# Shaping a nanobody against a CopG family regulator

The target is a CopG family transcriptional regulator from Myxococcia, possibly just one domain of the protein. Its site combines a strand and a positively charged loop near the N terminus, an acidic patch further along, and the end of the C-terminal helix.

Target sequence: MPKHQRKLRIYISADALALLKHLDYPCSEEVLASAKRVEGLEDEGMDYELSGTRDDFESLAGWVAGDANHADRRQKRKLALLLALSDALEAVL

Starting nanobody: QVQLQESGGGLVQAGGSLRLSCAVSGITVSESIMYWYRQAPGKQRELVAIIYRSGKILYADSAKGRFTISRDNTKNTVYLQMDNLKPEDTAVYYCNANYRSDEYWGQGTQVTVSS

All structures and binding effects here are computed, not measured in a laboratory. Numbering runs sequentially along each chain, with no antibody scheme. Target residues are labelled as such, and all others belong to the binder.

At the start, CDR3, one of the nanobody's three variable loops, lies along target Arg6 and Lys7, while Tyr35, Tyr37, Asn96 and Glu103 surround target Arg9. Leu47 and Ile50 touch target Tyr11, Ile33 and Tyr52 meet target Val92, and Asp61 and Lys64 face the acidic patch. Each mutant is built on the best design so far, called the working design, and compared with it.

## 1. Tyr59Glu and Ser101Ala

With Tyr59Glu and Ser101Ala, predicted association with the target improves. In CDR3, Ser101 makes backbone hydrogen bonds with target Arg6 and Lys7 and also bonds to target Arg54. Alanine instead rests against target Arg6 and Leu8, and neighbouring Asp102 gains a salt bridge to target Arg6. CDR2 position 59 only grazes target Leu41 and Glu44, before and after.

A small nonpolar group may suit this spot, though the paired swaps cannot be credited separately. Both enter the working design.

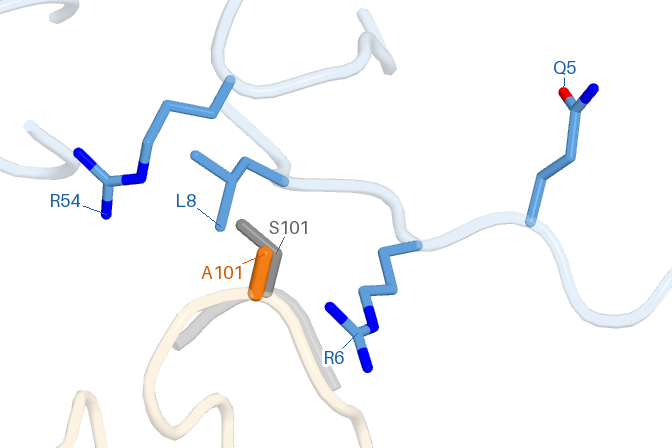
Ser101Ala near target Gln5, Arg6, Leu8 and Arg54, with the old side chain gray, the new one orange and target residues blue. Throughout, dashed lines are the polar contacts of just the one model drawn; some don't hold up in repeat predictions, and the text doesn't count them.

## 2. Ser54Asn and Arg100Glu

The predicted affinity of the Ser54Asn and Arg100Glu mutant comes out ahead of the working design. CDR2 position 54 has no steady target contact in either form, and CDR3 position 100 only brushes target Arg6. Elsewhere, Leu58 reaches target Tyr11, Glu59 bonds to the backbone of target Glu44, and Asn98 trades contacts with target Leu8 and Arg9 for a bond to the backbone of target Lys7.

Direct contacts at the swapped positions explain little, although replacing a positive charge with a negative one plausibly helps near a basic loop. Both swaps are kept.

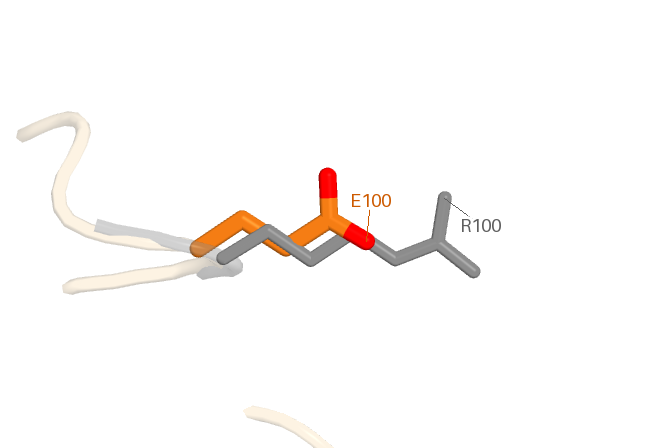
Arg100Glu, with no target residue close enough to be drawn.

## 3. Tyr52Phe and Leu58Val

Swapped into the working design, Tyr52Phe and Leu58Val impair predicted binding. In CDR2, Tyr52 touches target Ala91 and Val92, but phenylalanine keeps only the first. Leu58 spans target Tyr11, Leu41, Glu44 and Met46, whereas the shorter valine reaches only the last two.

Tyr37 gains a hydrogen bond to target Tyr11, apparently too little to offset the lost packing. Either swap could be responsible, and neither is kept.

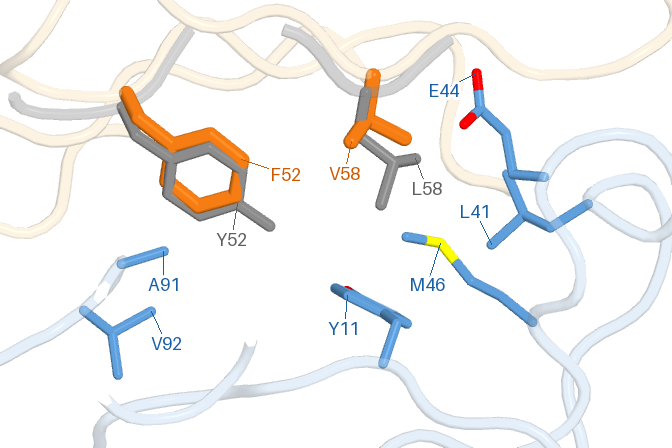
Leu58Val and Tyr52Phe with target Tyr11, Leu41, Glu44, Met46, Ala91 and Val92.

## 4. Glu103Thr

In short, the prediction for Glu103Thr is much worse. Glu103 in CDR3 forms a salt bridge with target Arg9, while the short, neutral threonine hardly reaches target Lys7 and Arg9. Tyr52, Leu58 and Glu59 also lose contacts, suggesting that the charge pair helps seat the whole binder. Glutamate stays.

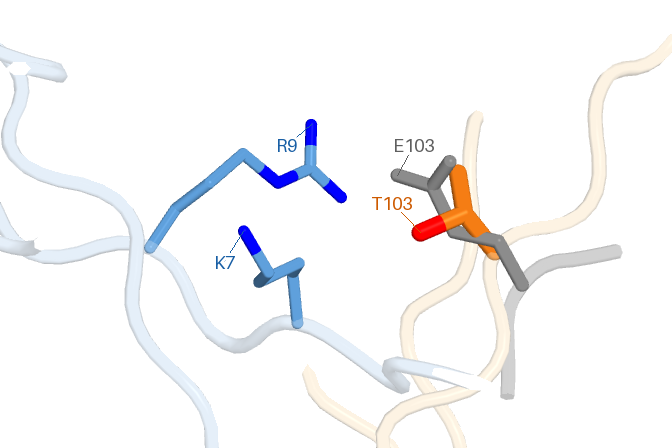
Glu103Thr beside target Lys7 and Arg9.

## 5. Asp102Glu

With Asp102Glu, predicted association seems to hold. This CDR3 position keeps its salt bridge to target Arg6, and the longer glutamate also lies against that arginine. Two flexible side chains can probably accommodate the extra length. With no clear gain, Asp102 remains.

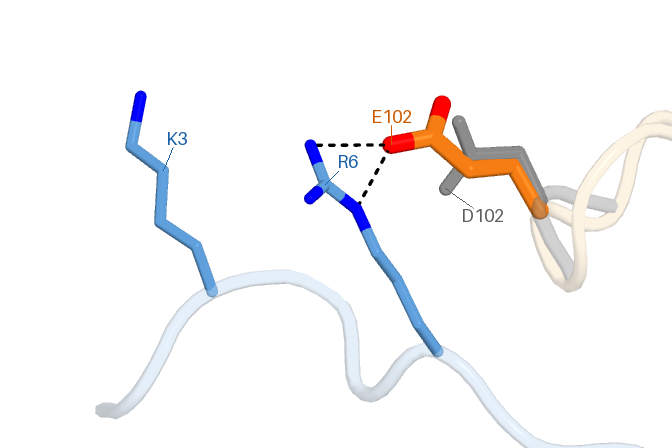
Asp102Glu near target Lys3 and Arg6.

## 6. Arg53Thr and Asp102Ser

The computed affinity of the Arg53Thr and Asp102Ser mutant comes out about even. Arg53 in CDR2 bonds to the backbone of target Leu93 but sits near the like charge of target Arg54. Threonine gives up both the bond and the repulsion, making only faint contact with target Ala91. Ser102 replaces the salt bridge to target Arg6 with a hydrogen bond.

Gains and losses may cancel, or both positions may be tolerant. Neither swap is adopted.

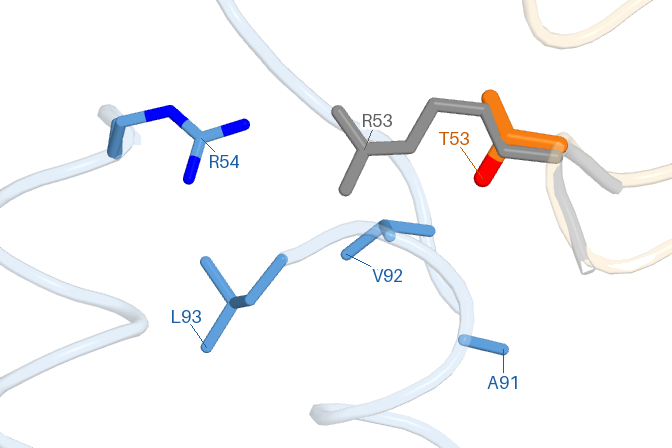
Arg53Thr near target Arg54, Ala91, Val92 and Leu93.

## 7. Tyr35Asp

Introduced into the working design, Tyr35Asp severely impairs predicted binding. The CDR1 tyrosine lies against target Arg9, and aspartate forms a salt bridge with it instead. Meanwhile, Asn96 loses its bond to that arginine, Asn98 its bond to the backbone of target Lys7, and Ala101 its contact with target Arg6.

The broad ring probably holds the arginine in place for other partners, which a small charged group cannot do. Tyr35 stays.

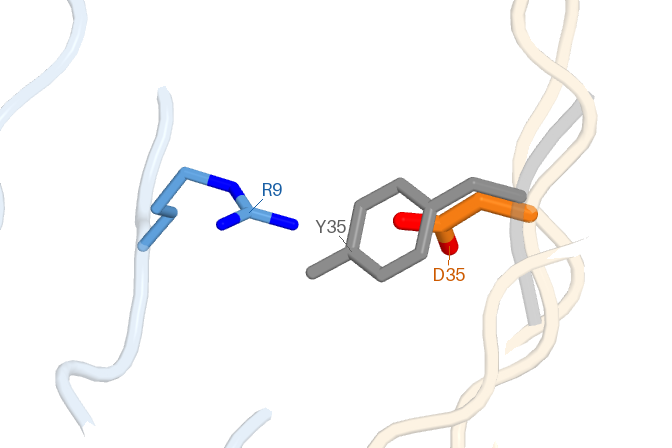
Tyr35Asp beside target Arg9.

## 8. Asn98Asp

Summed up briefly, Asn98Asp is predicted to be far worse. Asn98 in CDR3 hydrogen bonds to the backbone of target Lys7, whereas aspartate forms a salt bridge with target Arg9.

Asparagine's amide can donate a hydrogen bond, and a carboxylate of the same size cannot. The backbone link may thus be worth more than another charge on an arginine already paired with Glu103. The swap is dropped.

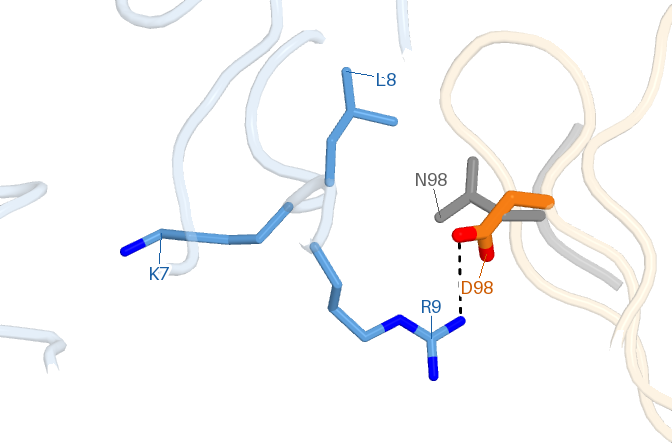
Asn98Asp with target Lys7, Leu8 and Arg9.

## 9. Asn96Gln

With Asn96Gln, modelled association deteriorates. Both amides hydrogen bond to target Arg9 from the base of CDR3, so the contacts do not explain the decline. The longer side chain may fit less comfortably among the arginine's other partners. Asn96 is retained.

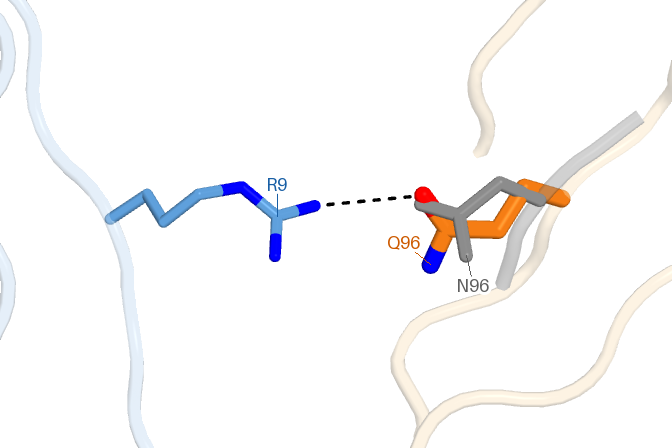
Asn96Gln beside target Arg9.

## 10. Tyr35Ser and Leu58Val

The predicted affinity of the Tyr35Ser and Leu58Val mutant falls far behind. The swaps shrink the side chain lying against target Arg9 and the one spanning target Tyr11, Leu41, Glu44 and Met46. No reliable binding arrangement emerges, so new contacts cannot be read.

Lost packing would fit mutants 3 and 7, but the blame cannot be divided. Both swaps are discarded.

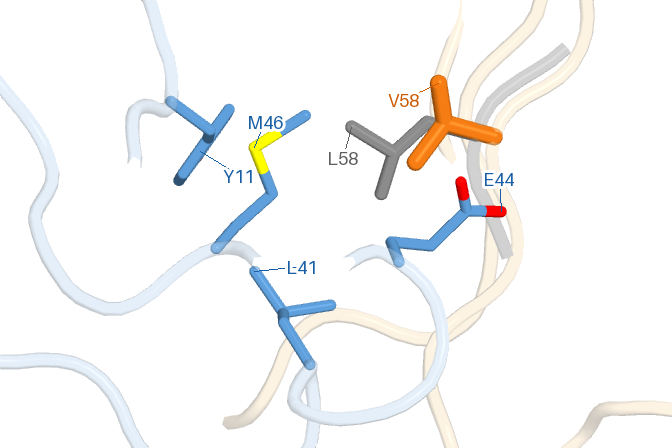
Leu58Val laid onto the earlier design's pose, with target Tyr11, Leu41, Glu44 and Met46.

## 11. Tyr52Phe and Ile57Asn

Placed in the working design, Tyr52Phe and Ile57Asn sharply weaken predicted binding. Beforehand, Tyr52 touches target Ala91 and Val92, while Ile57 has no lasting target contact. The mutant's placement is too uncertain to interpret.

Both mutants containing Phe52 fare poorly, but neither isolates it, and Ile57 might support the shape of CDR2. The working design is unchanged.

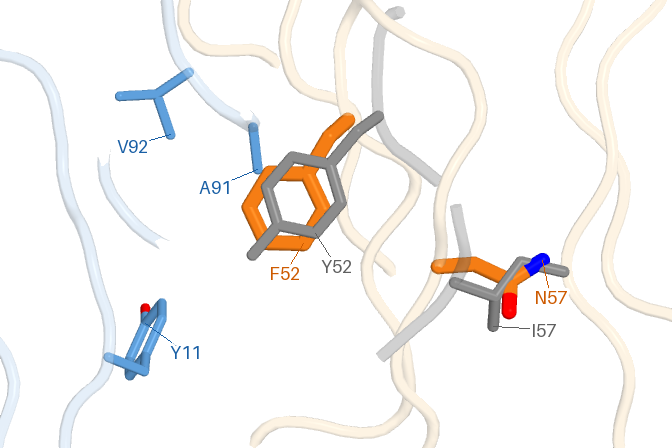
Tyr52Phe and Ile57Asn with target Tyr11, Ala91 and Val92.

## 12. Leu58Met and Asn96Trp

The computed verdict on Leu58Met with Asn96Trp is much worse. Methionine keeps leucine's contacts except the one with target Leu41. Tryptophan loses the hydrogen bond to target Arg9 and scarcely meets it, while Tyr35 and Tyr37 lose their hold on that arginine and Tyr52 leaves target Val92.

CDR3 makes new contacts with target His4 and Gln5, suggesting a shifted fit. Crowding by tryptophan is a plausible cause, though it is not tested alone. Neither swap is kept.

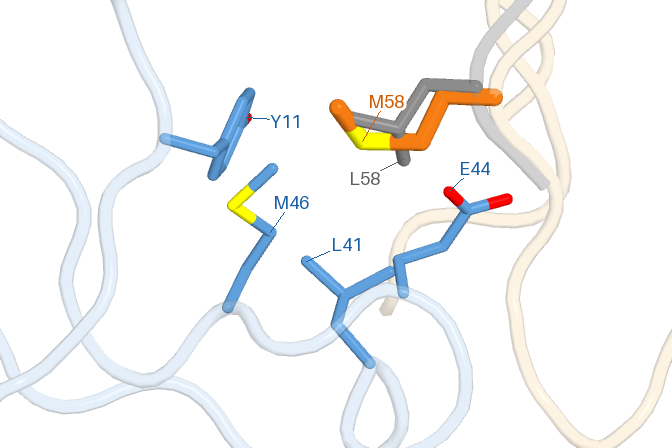
Leu58Met with target Tyr11, Leu41, Glu44 and Met46.

## 13. Glu103Asp

With Glu103Asp, the modelled association improves. The salt bridge to target Arg9 persists, and Arg53 gains a hydrogen bond to the backbone of target Val92.

Unlike threonine in mutant 4, aspartate preserves the charge. Being shorter and less flexible than glutamate, it may hold the pair in a better geometry. Asp103 joins the working design.

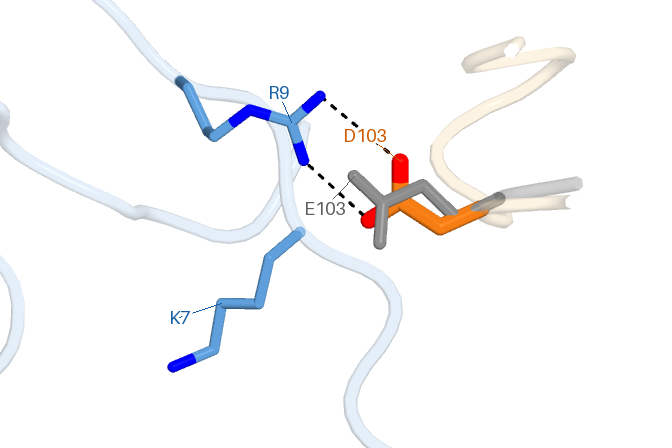
Glu103Asp beside target Lys7 and Arg9.

## 14. Ala101Gly and Asp103Glu

The expected affinity of the Ala101Gly and Asp103Glu mutant comes out behind. Glycine keeps alanine's backbone bond with target Lys7 but loses its packing against target Arg6, Lys7 and Leu8. Glu103 still pairs with target Arg9.

The missing methyl group may matter, but undoing the previous gain could by itself explain the decline. Ala101 and Asp103 stay.

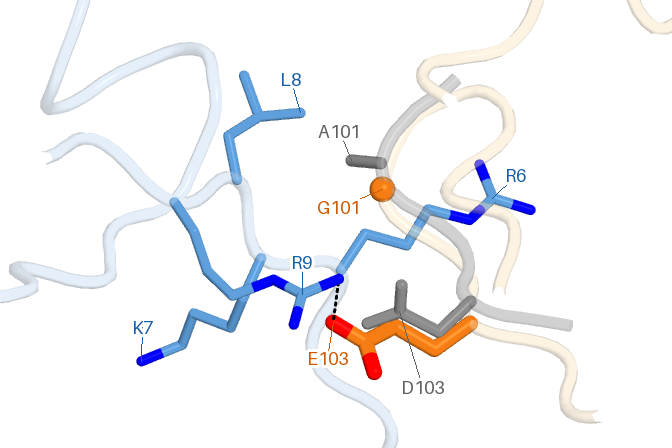
Ala101Gly and Asp103Glu with target Arg6, Lys7, Leu8 and Arg9.

## 15. Asp103Trp

Swapped into the working design, Asp103Trp greatly impairs predicted binding. A bulky neutral ring replaces the salt bridge partner of target Arg9, and the complex has no trustworthy placement. Together with mutant 4, this suggests that position 103 needs a negative charge. Aspartate is retained.

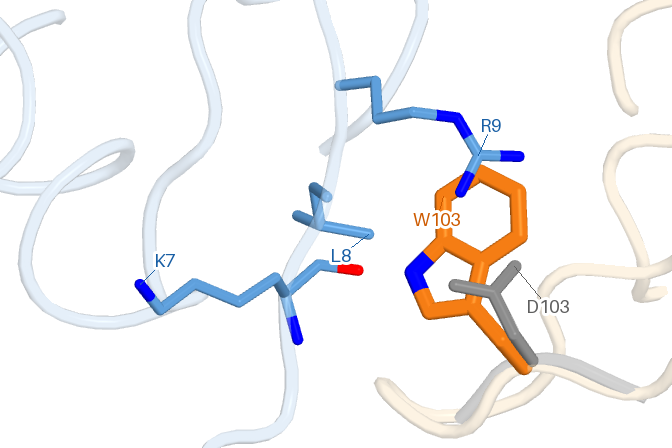
Asp103Trp laid onto the earlier design's pose, with target Lys7, Leu8 and Arg9.

## 16. Arg53Lys

In a word, the prediction for Arg53Lys is neutral. Lysine keeps the bond to the backbone of target Leu93, loses the one to target Val92, and remains near the positive target Arg54. As in mutant 6, this position appears forgiving. Arg53 stays.

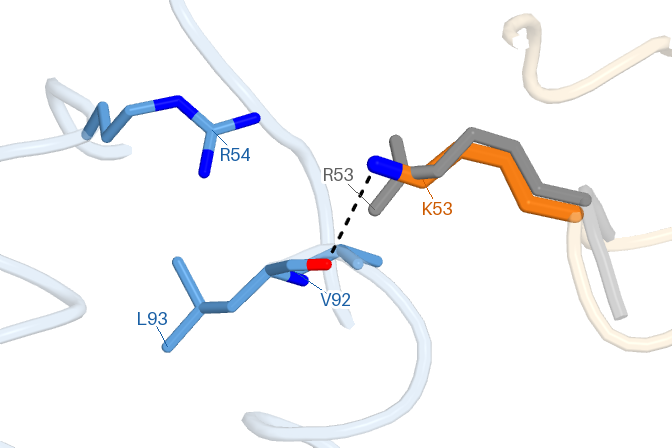
Arg53Lys near target Arg54, Val92 and Leu93.

## 17. Glu100Asp and Ala101Trp

With Glu100Asp and Ala101Trp, predicted association deteriorates sharply. Position 100 loses its marginal contact with target Arg6. Tryptophan lies against target Leu8 and Arg54 but gives up alanine's contacts with target Arg6 and Lys7, including the backbone bond. Tyr52 and Arg53 also lose touch with target Val92.

The large ring may push CDR3 away from the target's loop, though the pairing leaves this uncertain. Neither swap is adopted.

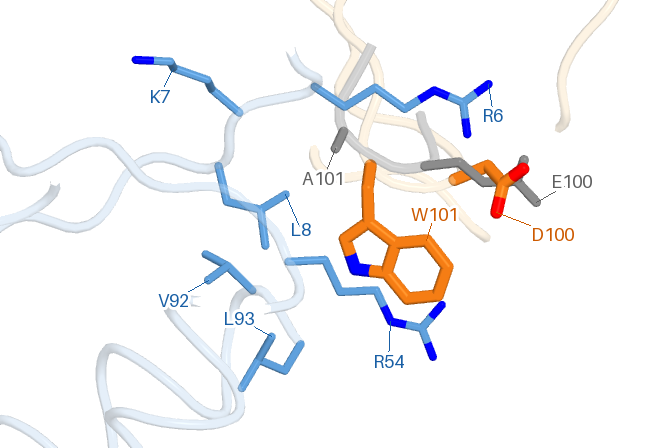
Ala101Trp and Glu100Asp with target Arg6, Lys7, Leu8, Arg54, Val92 and Leu93.

## The best design

Mutant 13 is the best overall, carrying Ser54Asn, Tyr59Glu, Arg100Glu, Ser101Ala and Glu103Asp. It is predicted to bind far better than the starting nanobody, with a confidently modelled interface.

Final sequence: QVQLQESGGGLVQAGGSLRLSCAVSGITVSESIMYWYRQAPGKQRELVAIIYRNGKILEADSAKGRFTISRDNTKNTVYLQMDNLKPEDTAVYYCNANYEADDYWGQGTQVTVSS

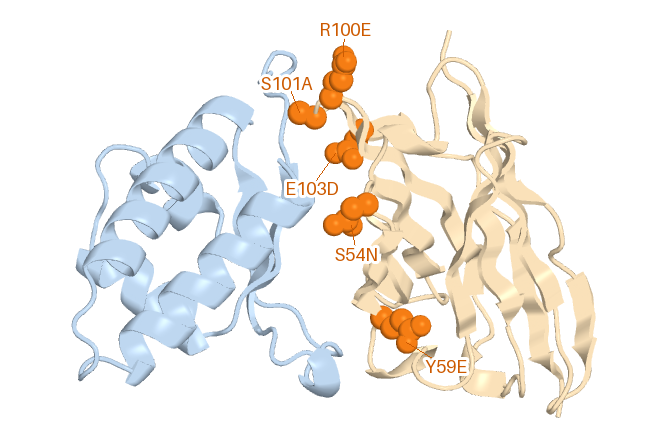
The whole final complex, with the target pale blue, the binder pale orange and side chains that differ from the start as orange spheres.

## What this target wants from a binder

The predictions favor a close-fitting set of partners around target Arg9: an aromatic ring at binder position 35, a short amide at 96, and an acid at 103, preferably aspartate. Along the target's basic loop, they favor Asn98 for its bond to the backbone of target Lys7 and, less certainly, a small alanine at 101.

Paired swaps suggest keeping Tyr52 against target Ala91 and Val92, and Leu58 near target Glu44. Positions 53 and 102 appear tolerant of the polar alternatives tried. Ile33, Leu47, Ile50, Asp61 and Lys64 also contact the target, but their preferences are untested.

The predictions argue against removing the charge at 103, lengthening 96 and, probably, putting bulk at 101. They also disfavor acids at 35 or 98, where a new salt bridge to target Arg9 comes at the expense of existing packing or hydrogen bonds.